The target is a DUF1795 domain-containing protein from *Streptococcus*, possibly shown as one domain of it. Its sequence: MMIKKFPSEAFPMFPSVKLEAEEDWLDWNLPGSILSLKKPKENAFTPNFLINIRTVAHNYDYDVYTAELKDYTEKLEGIKHLTNELQEVNGYQWKVEEYAYIDELSGPLAQFLAATFVESGNVKFMINFTGTVSLKEQAQNKDYLEIQNMFRSVKINA
The starting binder is a 91-residue minibinder. Its sequence: MSEELRELLRSVLAMMEEAIESGGDPGEVEAAIRALVDGDDRLEEYREEYGIPEEEIEEAREALRASADLIREGPRSLKLAAVALEYYIEQ

This is the structural model for those sequences.
Amino acid sequence: MMIKKFPSEAFPMFPSVKLEAEEDWLDWNLPGSILSLKKPKENAFTPNFLINIRTVAHNYDYDVYTAELKDYTEKLEGIKHLTNELQEVNGYQWKVEEYAYIDELSGPLAQFLAATFVESGNVKFMINFTGTVSLKEQAQNKDYLEIQNMFRSVKINA
Amino acid sequence: MSEELRELLRSVLAMMEEAIESGGDPGEVEAAIRALVDGDDRLEEYREEYGIPEEEIEEAREALRASADLIREGPRSLKLAAVALEYYIEQ
């Protein structure tokens, strides 16, 4: 008879993530997201920054992630690709992709995406960030810079 | 927005696109934009010459400052700044 448990050496707890945010980025209880932030606006798009951690198959890598993202972005109206590169941030390699598109309801949006992988025990985790601002709201260019800064401040403890 | 203002903004966009295509210095693009809104203030000249509503001028000034601020963050932000300005012009 053996005791099986979670977390275990084979199936550890999720890695921890922290970042620095300006005070007006508020916690947002969004189901399906691990850590969600929003910057409320009156009568305008609400800038937001979502952080997710999930388990992935061991053969799920940057190429699979990039191919899935390409399939998604190819369908977006008015898609304009900006950044698609690997960046090293605080000891981790992140696949960063930035693009803009026209959302049917919200108008032109810019998105910041970043993904990295962490292996612990027998589990592979993907950590991904998604930041969104409106390009219709010129003041939100500053909010986009704050999203980039929050990303660059990220620290992972696995 | 007034068509004369739209044409001024298109000339700024063209400068940004030229720098992107040629690998030009984003710092020079930023400086040129800031000169338009803060230095010789060509936006005020356009306001007076064409009778453009002050609210449109101030909105354009804010947009150009936001672009310059984005460009200051690094060369990779120049393309986003250009896309954002393009969407603003097309509104």
């Amino acid at each position: 008879m053996m005791i099986k448990k979670f977390p275990s050496e084979a199936f550890p707890m999720f890695p921890s993530v922290k970042l620095e945010a300006e005070e007006d980025w508020l916690d947002w209880n969004l189901p399906g997201s691990i850590l969600s932030l929003k910057k409320p606006k009156e009568n305008a798009f609400t800038p937001n920054f979502l952080i997710n951690i999930r388990t992935v198959a061991h053969n799920y890598d940057y190429d699979v992630y990039t191919a899935e993202l390409k399939d998604y972005t190819e369908k977006l109206e008015g898609i304009k690709h900006l950044t698609n590169e690997l960046q090293e941030v605080n000891g981790y390699q992140w696949k960063v992709e930035e693009y803009a598109y026209i959302d049917e309801l919200s108008g032109p949006l810019a998105q910041f995406l970043a993904a990295t992988f962490v292996e612990s025990g027998n589990v592979k985790f993907m950590i991904n960030f998604t930041g969104t601002v409106s390009l219709k709201e010129q003041a939100q260019n500053k909010d986009y810079l704050e999203i980039q800064n929050m990303f660059r401040s990220v620290k992972i403890n696995a | 927005m007034s068509e004369e203002l739209r044409e001024l903004l298109r000339s700024v966009l063209a400068m940004m696109e030229e720098a992107i295509e040629s690998g030009g210095d984003p710092g020079e693009v930023e400086a040129a934009i800031r000169a338009l809104v803060d230095g010789d203030d060509r936006l005020e000249e356009y306001r007076e010459e064409y009778g453009i509503p002050e609210e449109e001028i101030e909105e354009a000034r804010e947009a150009l400052r936001a672009s310059a601020d984005l460009i200051r963050e690094g060369p990779r932000s120049l393309k986003l700044a250009a896309v954002a300005l393009e969407y603003y012009i097309e509104q």

The site combined a helical stretch of the target (Q138 to R152) with neighboring strands that carry K80, L82 and I102. The starting binder met it with two helices. On helix 4, A63 lay against Q138, L70 against N141 and L145, and E73 against L145. On helix 5, K79 and L80 covered L82, with L80 also reaching Y144; V83 touched K80 and L82; E86 paired its charge with K80; Y87 sat among I102, P108 and L135. R76 stood near R152, a like charge.

Structures and outcomes alike were computed from modelled interfaces; nothing here has been measured.

## Trial 1

Note on G to D at position 74, S to N at position 77 and K to R at position 79: predicted binding went up. D74, in the loop before helix 5, formed a salt bridge with target R152, and N77 hydrogen-bonded to Q148; neither position had held a steady contact before. R79 touched L82 more lightly than K79 had. An acid facing R152 probably suits the site, though the three replacements were not separated. All three entered the reference.

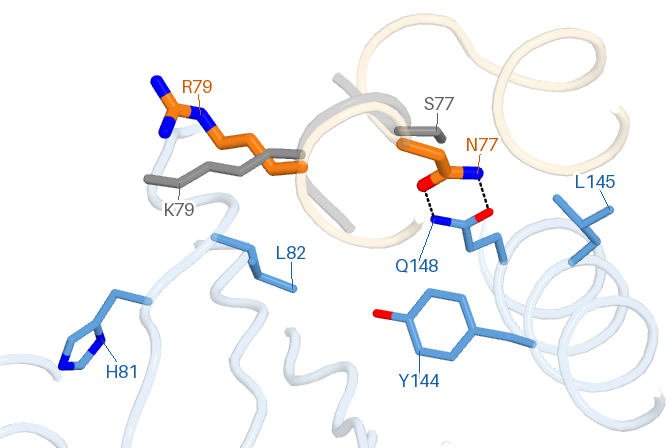
Close-up of S77N and K79R, old side chains gray and new ones orange, with target residues H81, L82, Y144, L145 and Q148 in blue. Only one of the repeated predictions is pictured each time, with dashes for its possible hydrogen bonds; the text counts only contacts that most of the models share.

## Trial 2

The predicted affinity of the D to S variant at position 69, set against the reference, came out about even. This helix 4 residue only grazed L145 before and after, so there was little contact to gain or lose. The reference kept D69.

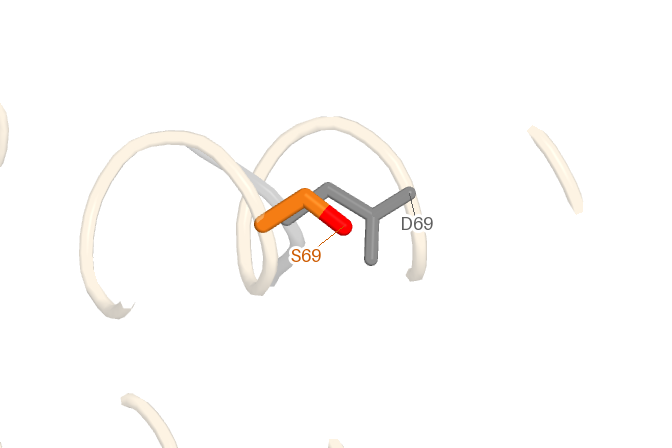
Close-up of D69S, with no target residue close enough to be drawn.

## Trial 3

Relative to the reference, A to I at position 63, L to V at position 80 and E to D at position 86 together seemed to disfavor complex formation, by prediction. In the reference, A63 lay on Q138, L80 covered L82 and Y144, and E86 paired with K80. The variant's placement was uncertain, so its contacts could not be read. The shorter V80 and D86 may have reached their partners less well. The reference stood.

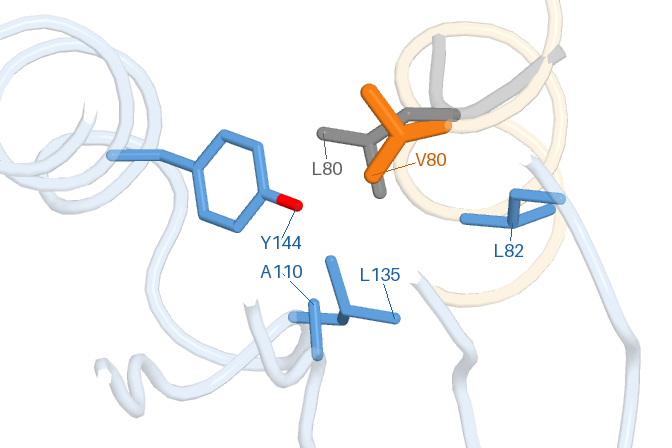
Close-up of L80V, with target residues L82, A110, L135 and Y144.

## Trial 4

For the binder in complex with the target, N to R at position 77, R to N at position 79 and Y to F at position 88 were together predicted to be a strongly affinity-reducing change. All three sit on helix 5, where N77 had bonded to Q148 while R79 and Y88 lightly touched L82 and Q138. No trustworthy arrangement emerged for the variant. Added positive charge at position 77, in a region that includes R152, is one possible cause. None of the three was kept.

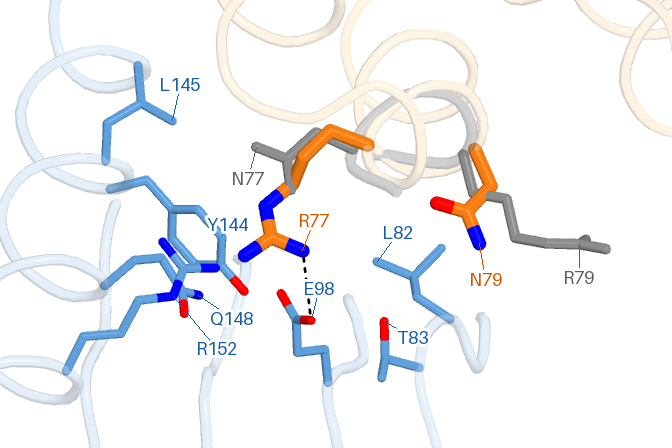
Close-up of N77R and R79N, with target residues L82, T83, E98, Y144, L145, Q148 and R152.

## Trial 5

Logged A to I at position 84. Predicted affinity for the target was maintained, near enough. On helix 5, A84 had bonded to Q138 through its backbone; I84 instead lay against L135. The new greasy contact may have offset the lost hydrogen bond. The reference kept A84.

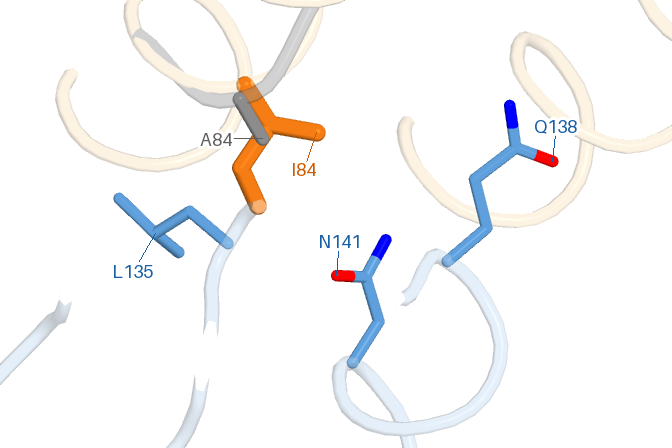
Close-up of A84I, with target residues L135, Q138 and N141.

## Trial 6

Note on L to H at position 70, A to V at position 82 and V to P at position 83: predicted binding went down. L70 had covered N141 and L145 from helix 4, and V83 had touched K80 from helix 5; A82 had no steady contact. The model gave no dependable pose for the variant. Proline tends to disrupt a helix, which may have contributed, but the losses cannot be assigned. The reference was unchanged.

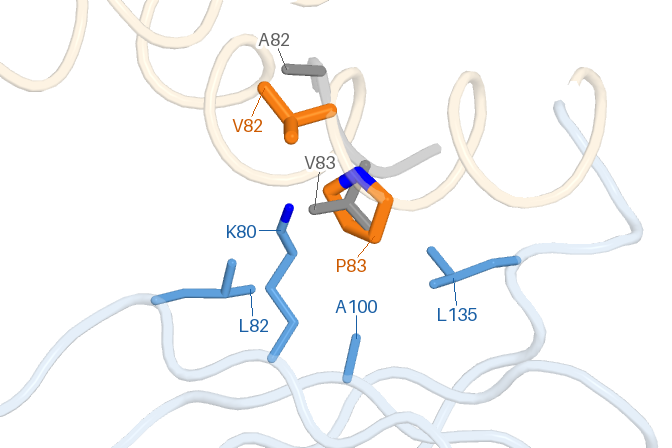
Close-up of V83P and A82V, with target residues K80, L82, A100 and L135.

## Trial 7

The predicted affinity of the variant with A to I at position 63, L to E at position 70 and Y to W at position 87 came out behind the reference. L70 had rested on N141 and L145, and Y87 on I102, P108 and L135. With the variant's pose unclear, the new contacts stayed unknown. A charged E70 would be expected to suit L145 poorly. Nothing was carried forward.

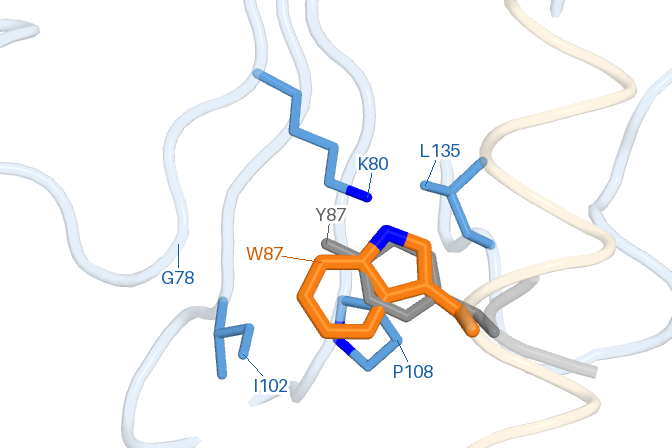
Close-up of Y87W, with target residues G78, K80, I102, P108 and L135.

## Trial 8

Relative to the reference, L to A at position 70, L to E at position 80 and Y to E at position 87 together seemed to disfavor complex formation strongly, by prediction. These residues had covered N141 and L145, L82 and Y144, and I102, P108 and L135 respectively. The model could not place the variant reliably. The likely reason is the loss of greasy surface at all three positions, with charge added at two. The reference stood.

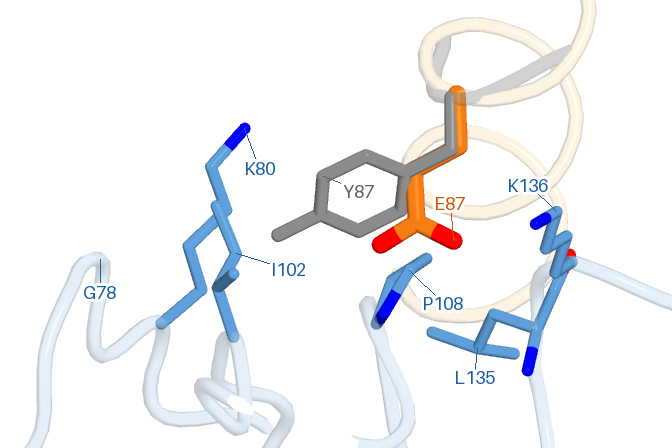
Close-up of Y87E, the variant laid onto the earlier design's pose, with target residues G78, K80, I102, P108, L135 and K136.

## Trial 9

For the binder in complex with the target, L to Y at position 80 was predicted to be an affinity-enhancing change. L80 had covered L82 and Y144; Y80 kept both, added A110, L135 and N141, and hydrogen-bonded to N141. A66 gave up its own contact with N141. A large aromatic ring with a polar hydroxyl seems to suit this mixed greasy and polar patch. Y80 joined the reference.

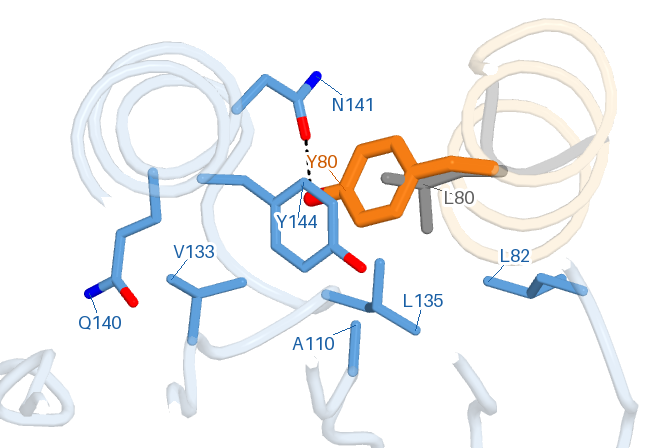
Close-up of L80Y, with target residues L82, A110, V133, L135, Q140, N141 and Y144.

## Trial 10

Logged A to S at position 84. Predicted affinity for the target improved. In the updated reference A84 made only slight contact with L135, Q138 and N141. S84 hydrogen-bonded to Q138 and N141, and its backbone also bonded to Q138. A small polar side chain plausibly matches these two polar target residues. S84 was carried forward.

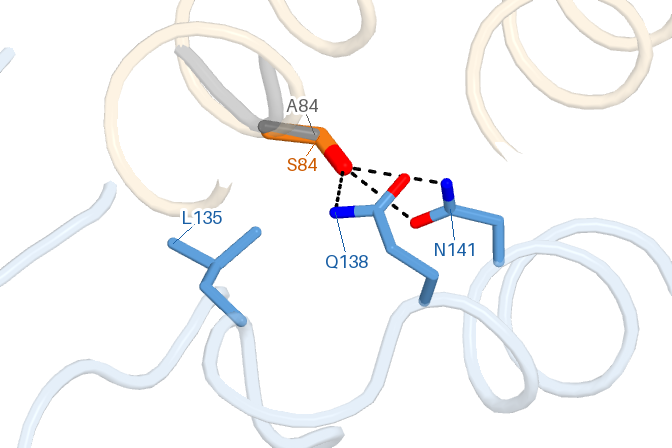
Close-up of A84S, with target residues L135, Q138 and N141.

## Trial 11

Note on S to L at position 67: predicted binding went up. S67, on helix 4, had no steady contact, and L67 gained only a light one with N141. Elsewhere, R76 moved into contact with E85 and away from the like charge of R152. That shift may matter more than L67's own touch, but the contacts do not settle it. L67 joined the reference.

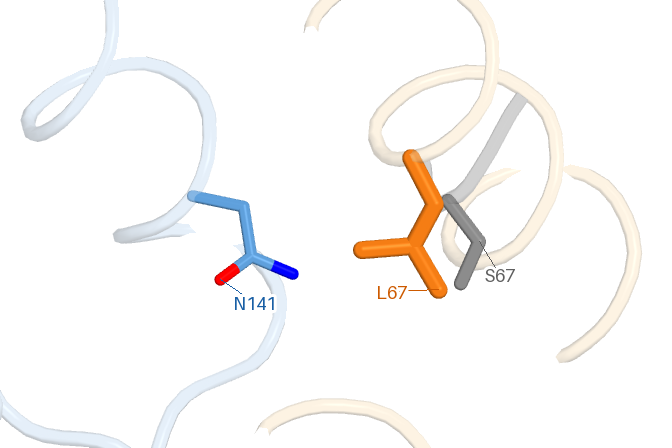
Close-up of S67L, with target residue N141.

## Trial 12

The predicted affinity of the variant with A to I at position 63, Y to F at position 80 and Y to W at position 87 came out behind the reference. I63 still lay on Q138, and W87 kept P108 and L135 while adding I102. F80 kept its greasy neighbors and gained V133, but lost the hydrogen bond to N141. R76 also returned to the neighborhood of R152. The missing hydroxyl at position 80 is a plausible part of the cost, not a proven one. The reference kept A63, Y80 and Y87.

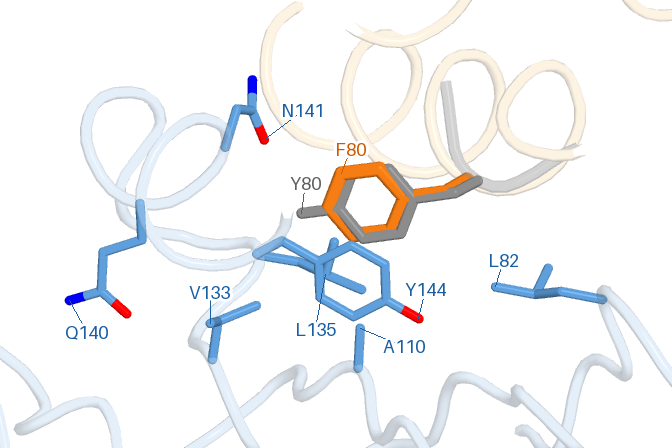
Close-up of Y80F, with target residues L82, A110, V133, L135, Q140, N141 and Y144.

## Trial 13

Relative to the reference, A to G at position 63, A to G at position 66 and R to K at position 76 together seemed to favor complex formation, by prediction. G63 exchanged contact with Q138 for a backbone hydrogen bond to N141, while G66 touched N141 as lightly as A66 had. K76 kept the salt bridge with E85 but left Q87. E62 gained A139 and L70 gained Y144, whereas D74 lost R152 and S84 lost its backbone bond to Q138. Smaller residues on helix 4 may have allowed a closer fit. All three replacements were carried forward.

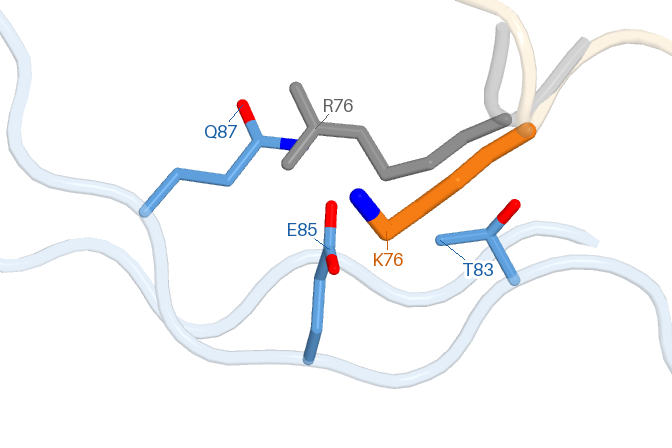
Close-up of R76K, with target residues T83, E85 and Q87.

## Trial 14

For the binder in complex with the target, E to A at position 73, Y to I at position 80 and V to Y at position 83 were together predicted to be a strongly affinity-reducing change. E73 had paired with R152 and touched L145; A73 kept only L145. I80 held L82 alone, losing the rest of Y80's contacts, including the bond to N141. Y83 left L82 but reached A100 and L135. The contacts of E62 with A139, L70 with Y144 and G63 with N141 also went. The loss of Y80's broad, partly polar surface fits the result, though the effects are mixed. The reference stood.

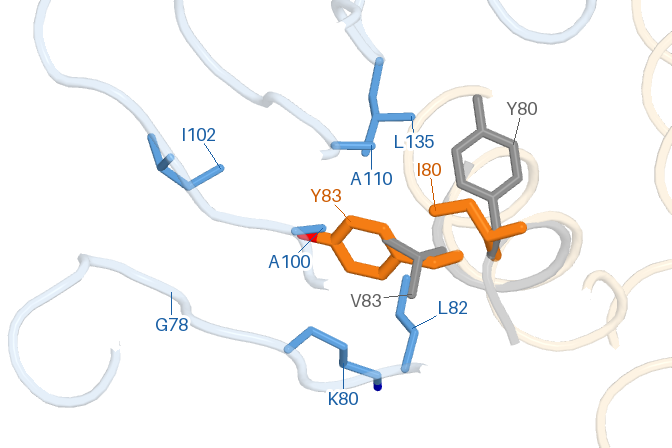
Close-up of Y80I and V83Y, with target residues G78, K80, L82, A100, I102, A110 and L135.

## Trial 15

Logged G to Y at position 63. Predicted affinity for the target worsened. Y63 lay on Q138, but the backbone bond to N141 vanished, as did the contacts of E62 with A139, L67 with N141 and L70 with Y144. D74 regained R152, evidently without making up the difference. The bulky ring probably held helix 4 away from its earlier fit. G63 stayed.

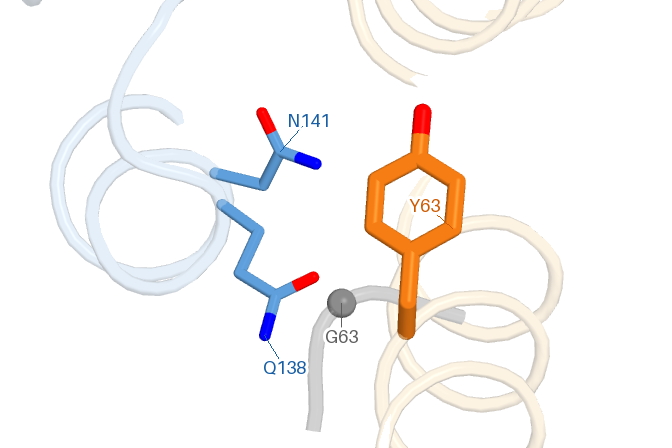
Close-up of G63Y, with target residues Q138 and N141.

## Trial 16

Note on E to Y at position 86: predicted binding stayed about put. On helix 5, E86 had formed a salt bridge with K80; Y86 lay against the same lysine instead. Aromatic contact with the lysine may have stood in for the charge pairing. The reference kept E86.

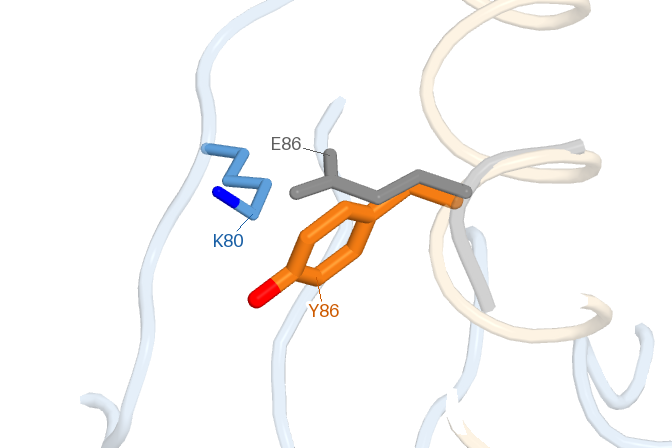
Close-up of E86Y, with target residue K80.

## Trial 17

The predicted affinity of the E to K variant at position 73, set against the reference, came out about even. K73 still touched L145 and R152 and gained a hydrogen bond to N149, but its charge now matched that of R152. D74 took up a salt bridge with R152, which may have balanced the lost pairing. The reference kept E73.

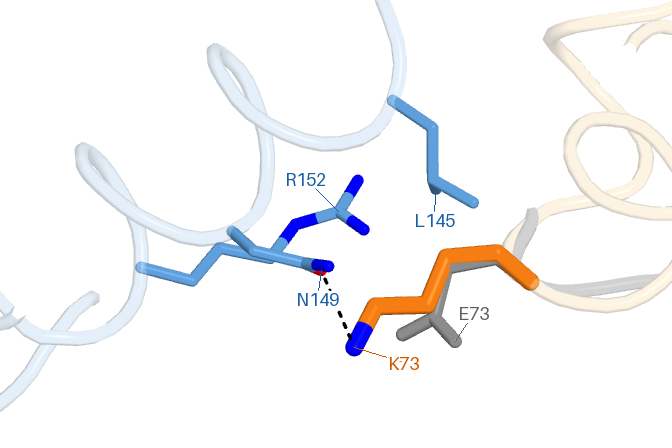
Close-up of E73K, with target residues L145, N149 and R152.

## Trial 18

Relative to the reference, G to V at position 63, Y to E at position 80 and Y to F at position 87 together seemed to disfavor complex formation strongly, by prediction. The reference had G63's backbone bond to N141, Y80's broad contact and bond to N141, and Y87's cover over P108 and L135. The variant had no pose firm enough to interpret. A charge at position 80, among largely greasy neighbors, is a likely contributor. None of the three was adopted.

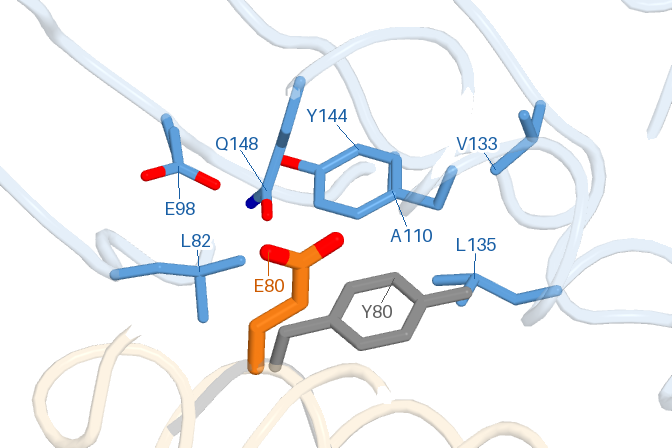
Close-up of Y80E, the variant laid onto the earlier design's pose, with target residues L82, E98, A110, V133, L135, Y144 and Q148.

## Final design

The reference after trial 13 remained the best design, predicted to bind far better than the start. It carries G63, G66, L67, D74, N77, K76, R79, Y80 and S84. Its sequence: MSEELRELLRSVLAMMEEAIESGGDPGEVEAAIRALVDGDDRLEEYREEYGIPEEEIEEAREGLRGLADLIREDPKNLRYAAVSLEYYIEQ

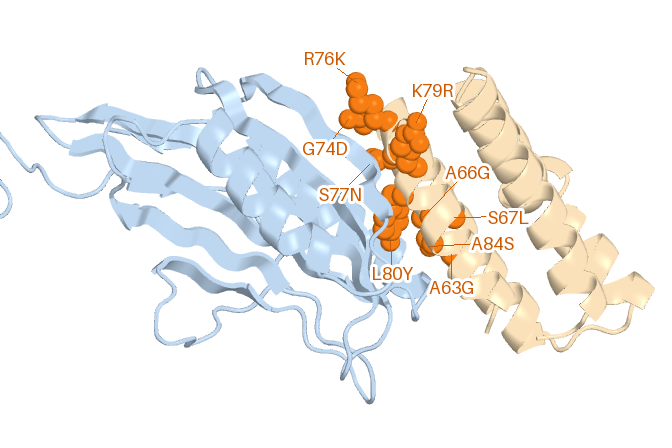
The whole final complex, target pale blue and binder pale orange, with side chains that differ from the start as orange spheres.

## What this target wants

The predictions favor a tyrosine at position 80 above all: it gained over leucine on its own, covering L82, A110, L135 and Y144 while bonding to N141. V, F, I and E there appeared only in losing combinations. Serine at position 84 suits Q138 and N141; isoleucine merely matched the earlier alanine.

Helix 4 appears to need little bulk at position 63. Tyrosine lost alone, and isoleucine and valine lost in company, while glycine arrived in a winning group. L70 and Y87 supply greasy and aromatic cover, and no combination replacing either one won, though neither was tested alone.

Around the edge, charge and polarity should complement the target: K76 with E85, N77 with Q148, and an acid near R152. Positions 73 and 86 look tolerant, since K73 and Y86 each held even. The predictions advise against placing charge in the greasy center, bulk at position 63, or proline in helix 5, with the proline warning resting on one mixed trial.